The target is a DUF1659 domain-containing protein from Secundilactobacillus.

Target sequence: MNNLWKKTTLTVILHDEISDKPVKKSYGNVIQGFSTDAVDTFAQGLATLTGLTLDHVEATNVSTMAEI

Starting antibody, with VH and VL each numbered sequentially: VH: QVQLVQSGAEVKKPGASVKVSCKASGYTSGVDLISWVRQAPGQGIEWMGWIILPIGMTNYAQKVQGRVTMTTDRSTSTAYMDLRSLRSDDTAVYYCARSSFIRIGNGVDYDALGVWGQGTTVTVSS VL: DVVMTQSPLSLPVTLGQPASISCRSSQSLLTSNGDNLFNWFQQRPGQSPRRLIYKASNRSSGVPDRFSGSGSGTDFTLKISRVEAEDVGFYYCMQDLLDSFTFGGGTKVEIK

All structures and changes in binding described here are computed predictions, with no measurement to confirm them.

Problem: VH Pro54 rests against target Ala38, and VL Thr31 grazes target Thr48 and Leu49. What does VH Pro54Asp with VL Thr31Ile do?

Solution: The pair is expected to enhance affinity and becomes the best design so far. VH Asp54 only brushes target Ile31, while VL Ile31 settles against Thr48 and Leu49. A greasier side chain plausibly suits that patch, though the two replacements are not tested apart.

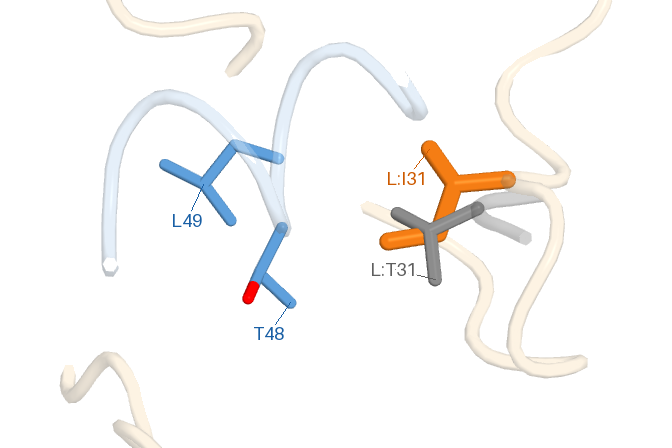
VL Thr31Ile beside target Thr48 and Leu49, with the old side chain gray, the new one orange and target residues blue. Throughout, dashed lines are the polar contacts of just the one model drawn; only those that persist from model to model count as bonds in the text.

Problem: VH Ile55 lies against target Ala38 and Val39 and shares a backbone hydrogen bond with target Ile31. VH Asp54 grazes that isoleucine, VH Tyr110 contacts Leu49, and VL Ser32 skims Gly51. How does VH Asp54Glu/Ile55Lys/Tyr110Asn with VL Ser32Pro fare?

Solution: The modelled interaction gets much weaker. VH Lys55 leaves Ala38 and Val39, and its backbone bond shifts to target Ser35. VH Asn110 still meets Leu49, and VL Pro32 presses on Gly51. Placing a charge at a nonpolar site is one likely cost.

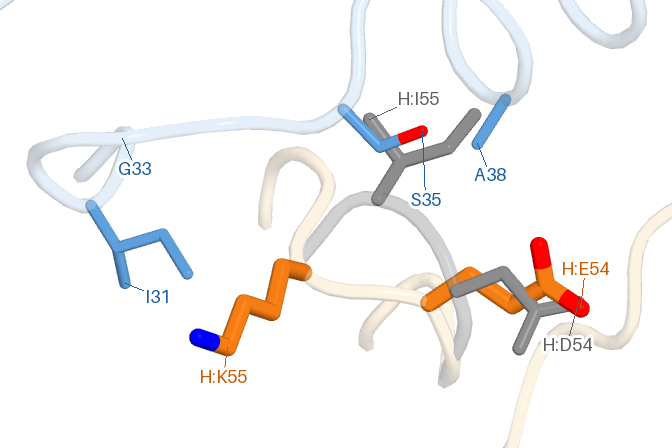
VH Ile55Lys/Asp54Glu near target Ile31, Ser35 and Ala38, with the old binder laid onto the new pose.

Problem: In VH, the Gly56 backbone bonds to target Asn29, and Met57 covers Leu10, Tyr27, Val30 and Phe42. VH Arg103 forms a salt bridge with Asp40 and hydrogen bonds with Thr41 and Gln44, while VH Tyr110 touches Leu49. What follows from VH Gly56Arg/Met57Leu/Arg103Asn/Tyr110Trp?

Solution: The set is predicted to be neutral and is not kept. VH Leu57 and Trp110 preserve their predecessors' contacts, and VH Arg56 adds a bond to the Asn29 backbone. VH Asn103 loses the salt bridge, which is either dispensable or offset by gains elsewhere.

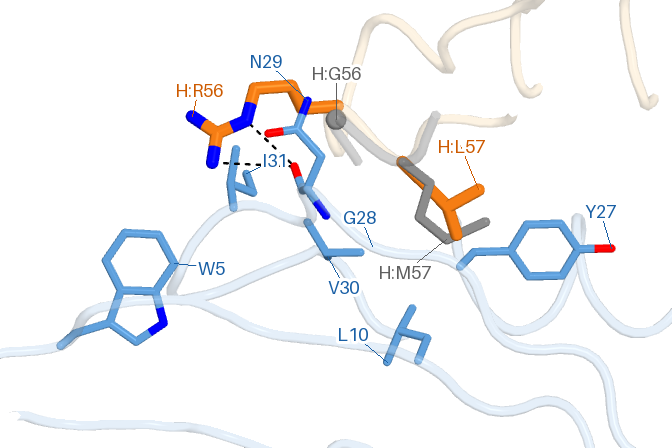
VH Met57Leu/Gly56Arg with target Leu10, Tyr27, Asn29, Val30 and Ile31.

Problem: VH Thr58 pairs its backbone with target Gly28 and leans on Asn29. VL Leu98 contacts target Phe42 and Leu49. What about VH Thr58Val with VL Leu98Gly?

Solution: This design is predicted to bind more tightly and is carried forward. VH Val58 keeps the same contacts, whereas VL Gly98 trades side-chain packing for a backbone hydrogen bond with Leu49. VL Asp99 and VH Asn59 also engage target Tyr27. Removing the leucine may let the VL loop approach more closely.

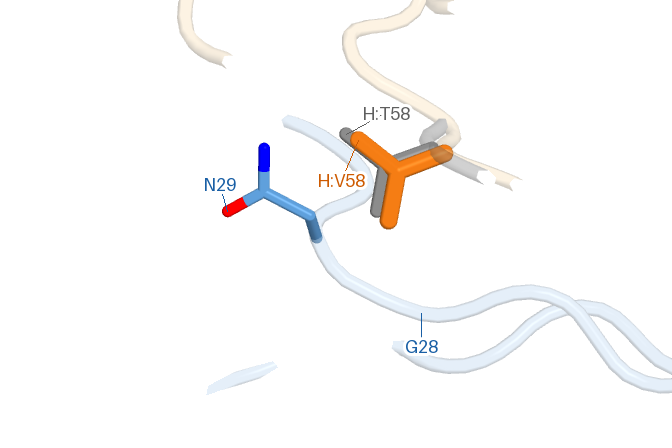
VH Thr58Val beside target Gly28 and Asn29.

Problem: VL Leu37 sits against target Leu49, which VL Leu97 hardly reaches. Does VL Leu37Met/Leu97Arg change anything?

Solution: Little change in affinity is expected, so the best design so far stands. VL Arg97 hydrogen-bonds to the backbone of target Thr50, but VL Met37 draws away from Leu49. The gain and loss may cancel.

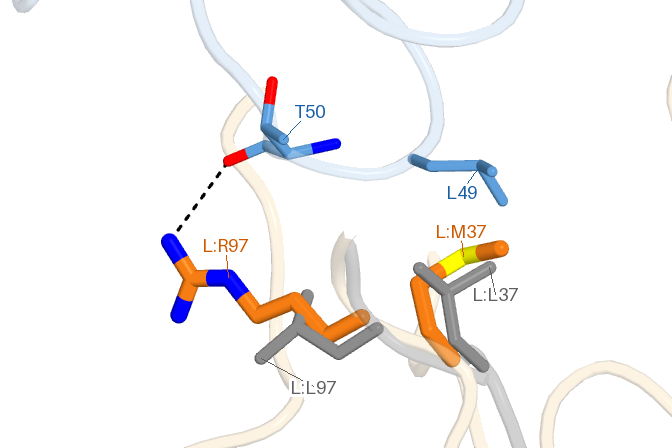
VL Leu97Arg/Leu37Met near target Leu49 and Thr50.

Problem: VH Ile55 contacts target Ala38 and Val39, VH Met57 spans the patch around Tyr27, and VH Phe101 meets Phe42, Gly45 and Leu49. VL Leu97 grazes Leu49. What comes of VH Ile55Lys/Met57Thr/Phe101Tyr with VL Leu97Thr?

Solution: The combination is predicted to be strongly deleterious. VH Lys55 loses Val39, and VH Thr57 loses Leu10 and Phe42, while the other two retain their contacts. Lysine at VH 55 again accompanies a large drop, suggesting a poor fit, although the extra hydroxyl of VH Tyr101 could also contribute.

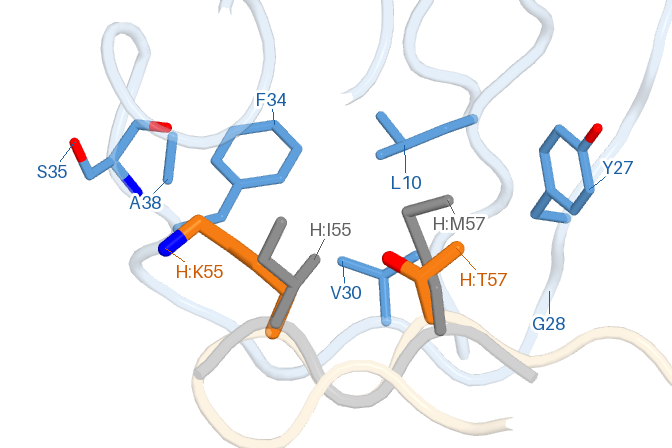
VH Ile55Lys/Met57Thr among target Leu10, Tyr27, Val30 and Ala38.

Problem: VH Val58 lies along target Gly28 and Asn29, and VH Tyr110 touches Leu49. What is the effect of VH Val58Thr/Tyr110Asp?

Solution: Predicted affinity holds about level, and neither replacement is adopted. Both new residues keep the old contacts, so VH 110 apparently does not require a ring. Restoring threonine at no evident cost also hints that the earlier gain owes more to VL Gly98 than to VH Val58.

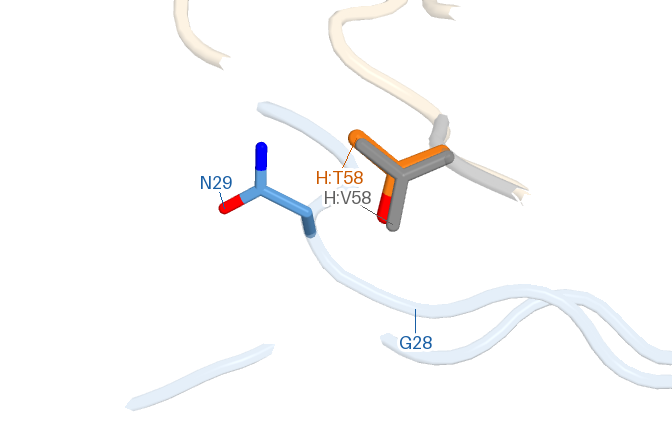
VH Val58Thr next to target Gly28 and Asn29.

Problem: VH Trp50 and Met57 both pack against target Tyr27 and Phe42, and the methionine also reaches Leu10 and Val30. How does VH Trp50Ile/Met57Asp turn out?

Solution: It is expected to hurt. VH Ile50 makes no lasting contact. VH Asp57 bonds to the backbone of target Gly28 and Asn29, but the backbone bonds from VH 56 and 58 disappear. The new polar contacts probably cannot repay those losses and the reduced aromatic packing.

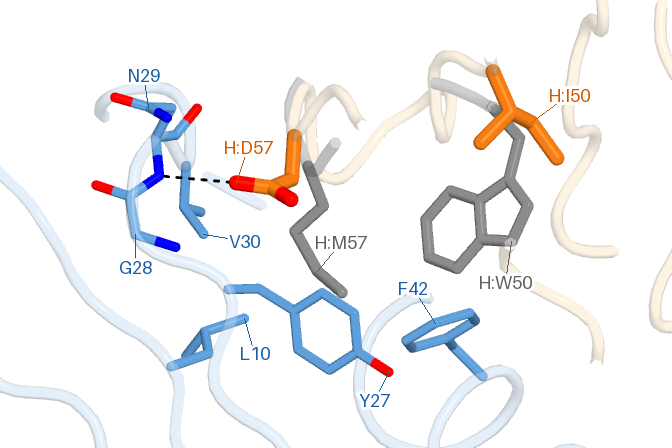
VH Met57Asp/Trp50Ile with target Tyr27, Gly28, Asn29 and Phe42.

Problem: VH Ile55 rests on target Ala38 and Val39, and VH Asn106 brushes Gln44. What happens with VH Ile55Leu/Asn106Asp?

Solution: The modelled interaction is essentially unchanged, and the pair is set aside. VH Leu55 reproduces the packing and the backbone bond to target Ile31, as suits a similar nonpolar side chain. VH Asp106 loses a contact that was marginal anyway.

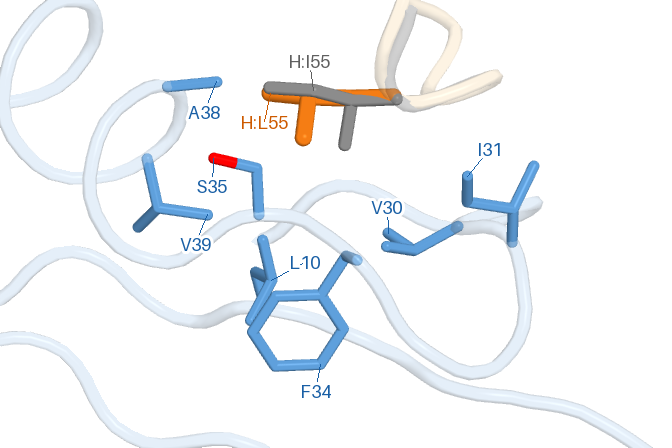
VH Ile55Leu beside target Ile31, Ala38 and Val39.

Problem: VH Ile55 contacts target Ala38 and Val39, and VH Arg103 pairs with Asp40. The backbones of VH Val58 and VL Gly98 bond to target Gly28 and Leu49, respectively. What does VH Ile55Ala/Val58Thr/Arg103Lys with VL Gly98Arg bring?

Solution: The variant is predicted to bind more weakly. VH Lys103 preserves the salt bridge, but VH Ala55 loses its packing, and the backbone bonds to Gly28 and Leu49 both vanish. Since VH Thr58 was tolerated before, the shortened VH 55 and the bulk added at VL 98 are likelier causes.

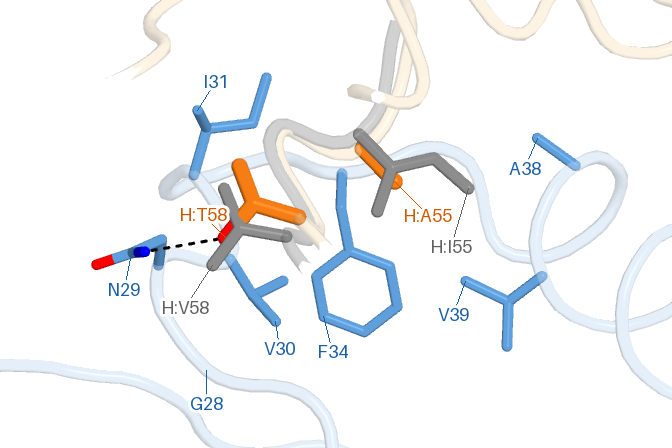
VH Ile55Ala/Val58Thr near target Gly28, Asn29, Ala38 and Val39.

Problem: VH Arg103 engages target Asp40 and Thr41, while VL Leu97 skims Leu49. Where does VH Arg103Tyr with VL Leu97Ile lead?

Solution: The round is predicted to be neutral and is not retained. VH Tyr103 has no persistent contact, and VL Ile97 remains peripheral. The salt bridge again seems expendable, perhaps because water competes for these charges.

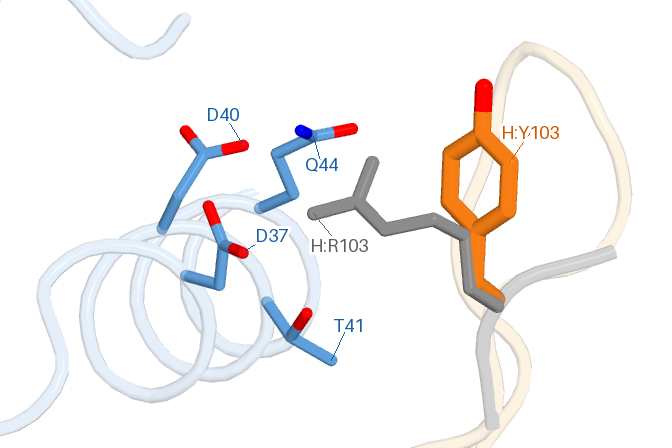
VH Arg103Tyr near target Asp40, Thr41 and Gln44.

Problem: VH Tyr110 packs against target Leu49 and VL Leu97 grazes it, whereas VH Asp111 and VL Phe101 make no steady target contact. What results from VH Tyr110Phe/Asp111Asn with VL Leu97Arg/Phe101Tyr?

Solution: Together they are predicted to be beneficial, giving a new best design so far. VH Phe110 stays on Leu49, and VL Arg97 bonds to the Thr50 backbone, this time with VL Leu37 intact. VH Ile55 shifts from Ala38 and Val39 to Phe34. The other two replacements remain off the target but might influence loop shape, so no single one earns the credit.

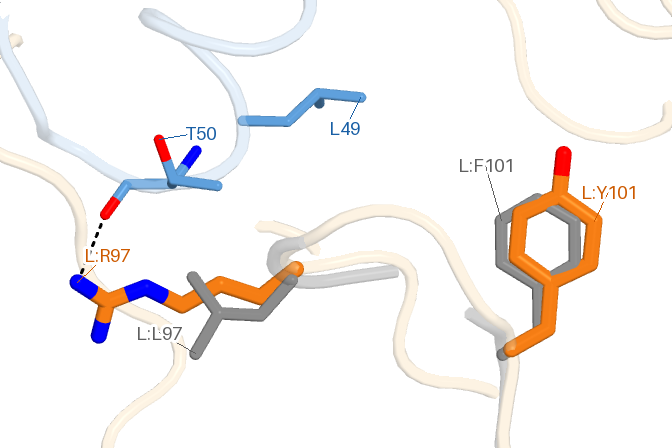
VL Leu97Arg/Phe101Tyr with target Leu49 and Thr50.

Problem: In VH, Ile52 touches target Phe42, Ile55 touches Phe34, Met57 covers the Tyr27 patch, and Val58 pairs with the Gly28 backbone. How does VH Ile52Tyr/Ile55Met/Met57Val/Val58Tyr perform?

Solution: It is expected to reduce affinity sharply. VH Tyr52 bonds to the Ala38 backbone and VH Met55 reaches Leu10, Ala38 and Val39, but VH Val57 loses Leu10 and VH Tyr58 loses the Gly28 bond. Two new rings may crowd this loop out of alignment with the target.

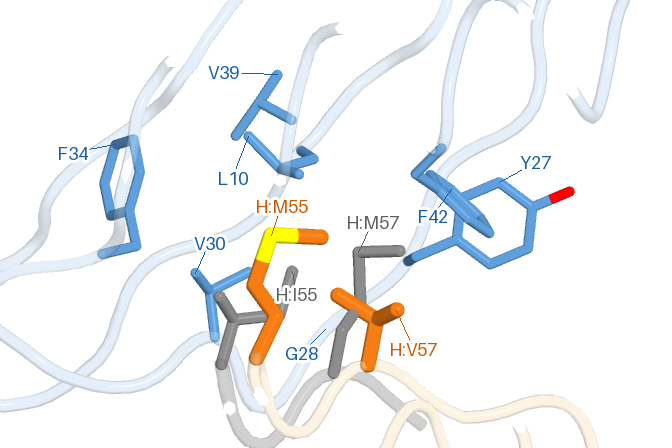
VH Ile55Met/Met57Val among target Leu10, Tyr27, Phe34, Val39 and Phe42.

Problem: VH Asn59 lies against target Tyr27, and VL Ile31 against Thr48. What about VH Asn59Met with VL Ile31Phe?

Solution: The modelled interaction gets weaker. VL Phe31 spreads across target Thr48 through Gly51, yet VL Arg97 loses its bond to Thr50, and VH Met59 scarcely meets Tyr27. The ring may gain surface at the expense of a neighbor's hydrogen bond.

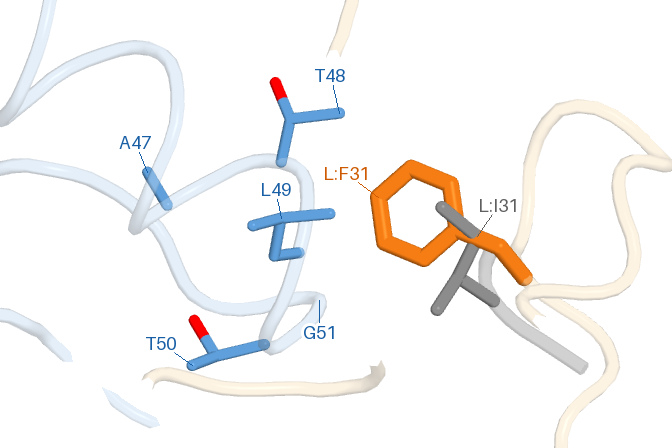
VL Ile31Phe along target Thr48, Leu49, Thr50 and Gly51.

Problem: VH Met57 and Asn59 both meet target Tyr27. VH Val108 contacts Thr41, Gln44 and Gly45, and VH Phe110 contacts Leu49. What does VH Met57Tyr/Asn59Ile/Val108Ile/Phe110Leu do?

Solution: This set is expected to hurt badly. The last three replacements keep their contacts, but VH Tyr57 gives up Leu10 and Val30. VH Trp50 also loses Tyr27, and VH Gly56 loses its Asn29 bond. A rigid ring at VH 57 may be displacing its neighbors.

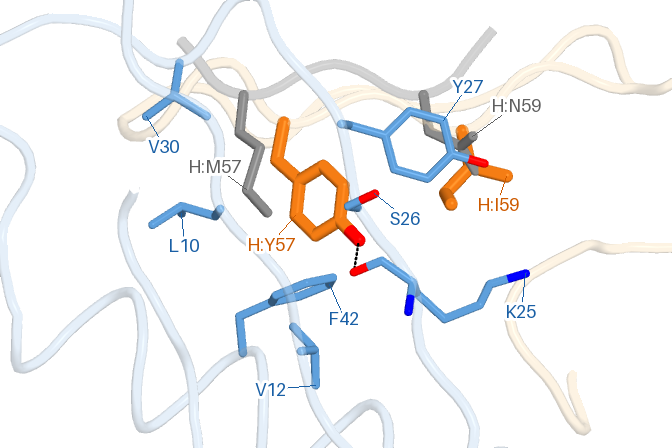
VH Met57Tyr/Asn59Ile with target Leu10, Tyr27, Val30 and Phe42.

Problem: VH Ile52 packs on target Phe42, as does VH Met57, which also covers Leu10, Tyr27 and Val30. What is the effect of VH Ile52Leu/Met57Ala?

Solution: Affinity is expected to stay about the same, and the pair is not kept. VH Leu52 holds Phe42, while VH Ala57 only skims target Tyr27 through Val30. VH Ile55 moves onto Val30, Ala38 and Val39, possibly compensating for the missing methionine.

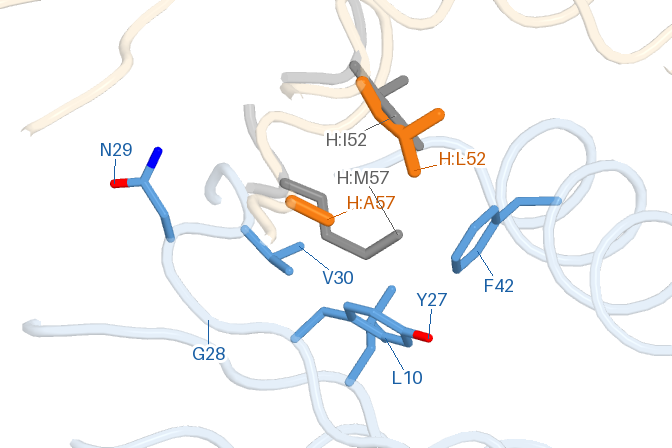
VH Met57Ala/Ile52Leu near target Leu10, Tyr27, Val30 and Phe42.

Problem: VH Met57 covers that same patch, and VL Asp96 brushes target Leu49. How does VH Met57Ala with VL Asp96Ser fare?

Solution: This too is predicted to be neutral and is left behind. VH Ile55 shifts as before, VL Ser96 stays marginal, and VL Arg97 loses its Thr50 bond without evident cost. Alanine's repeated tolerance suggests that lost packing at VH 57 cannot alone explain the earlier drops.

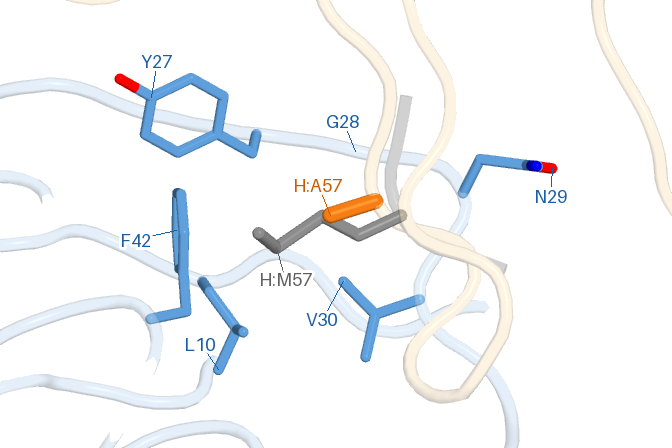
VH Met57Ala beside target Leu10, Tyr27, Val30 and Phe42.

The best design overall carries VH Pro54Asp/Thr58Val/Tyr110Phe/Asp111Asn and VL Thr31Ile/Leu97Arg/Leu98Gly/Phe101Tyr. It is predicted to bind much more tightly than the starting antibody, with a confidently modelled interface.

Its sequence is: VH: QVQLVQSGAEVKKPGASVKVSCKASGYTSGVDLISWVRQAPGQGIEWMGWIILDIGMVNYAQKVQGRVTMTTDRSTSTAYMDLRSLRSDDTAVYYCARSSFIRIGNGVDFNALGVWGQGTTVTVSS VL: DVVMTQSPLSLPVTLGQPASISCRSSQSLLISNGDNLFNWFQQRPGQSPRRLIYKASNRSSGVPDRFSGSGSGTDFTLKISRVEAEDVGFYYCMQDRGDSYTFGGGTKVEIK

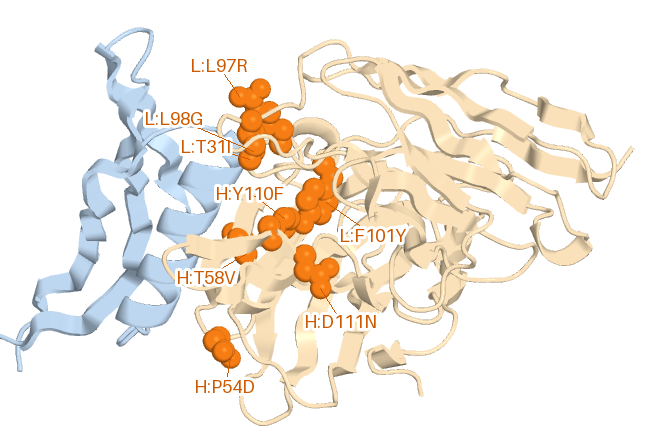
The whole final complex, with the target pale blue, the binder pale orange and side chains that differ from the start as orange spheres.

For this target, the predictions favor nonpolar cover of Tyr27, Phe42 and Leu49, supplied by VH Trp50, Ile52, Phe101 and Phe110 and VL Leu37. They also favor backbone hydrogen bonds from VH 55, 56 and 58 to the target loop running from Gly28 to Ile31. VH 55 does best with isoleucine or leucine, and VH 58 with valine or threonine. VH 57 accepts methionine, leucine or alanine.

On the VL side, the predictions favor glycine at 98 for a backbone bond to target Leu49, and isoleucine at 31 beside Thr48. VL Asp99 pairs with target Lys25, and VL Arg97 offers a bond to Thr50 of uncertain value. VH 110 tolerates varied side chains, and the VH Arg103 salt bridge appears optional.

The choices to avoid, all judged from combined replacements, are lysine at VH 55, shrinking VH Trp50, and charged, beta-branched or aromatic residues at VH 57. Added bulk at VH 58, VL 31 or VL 98 also accompanies lost backbone bonds and weaker predicted binding.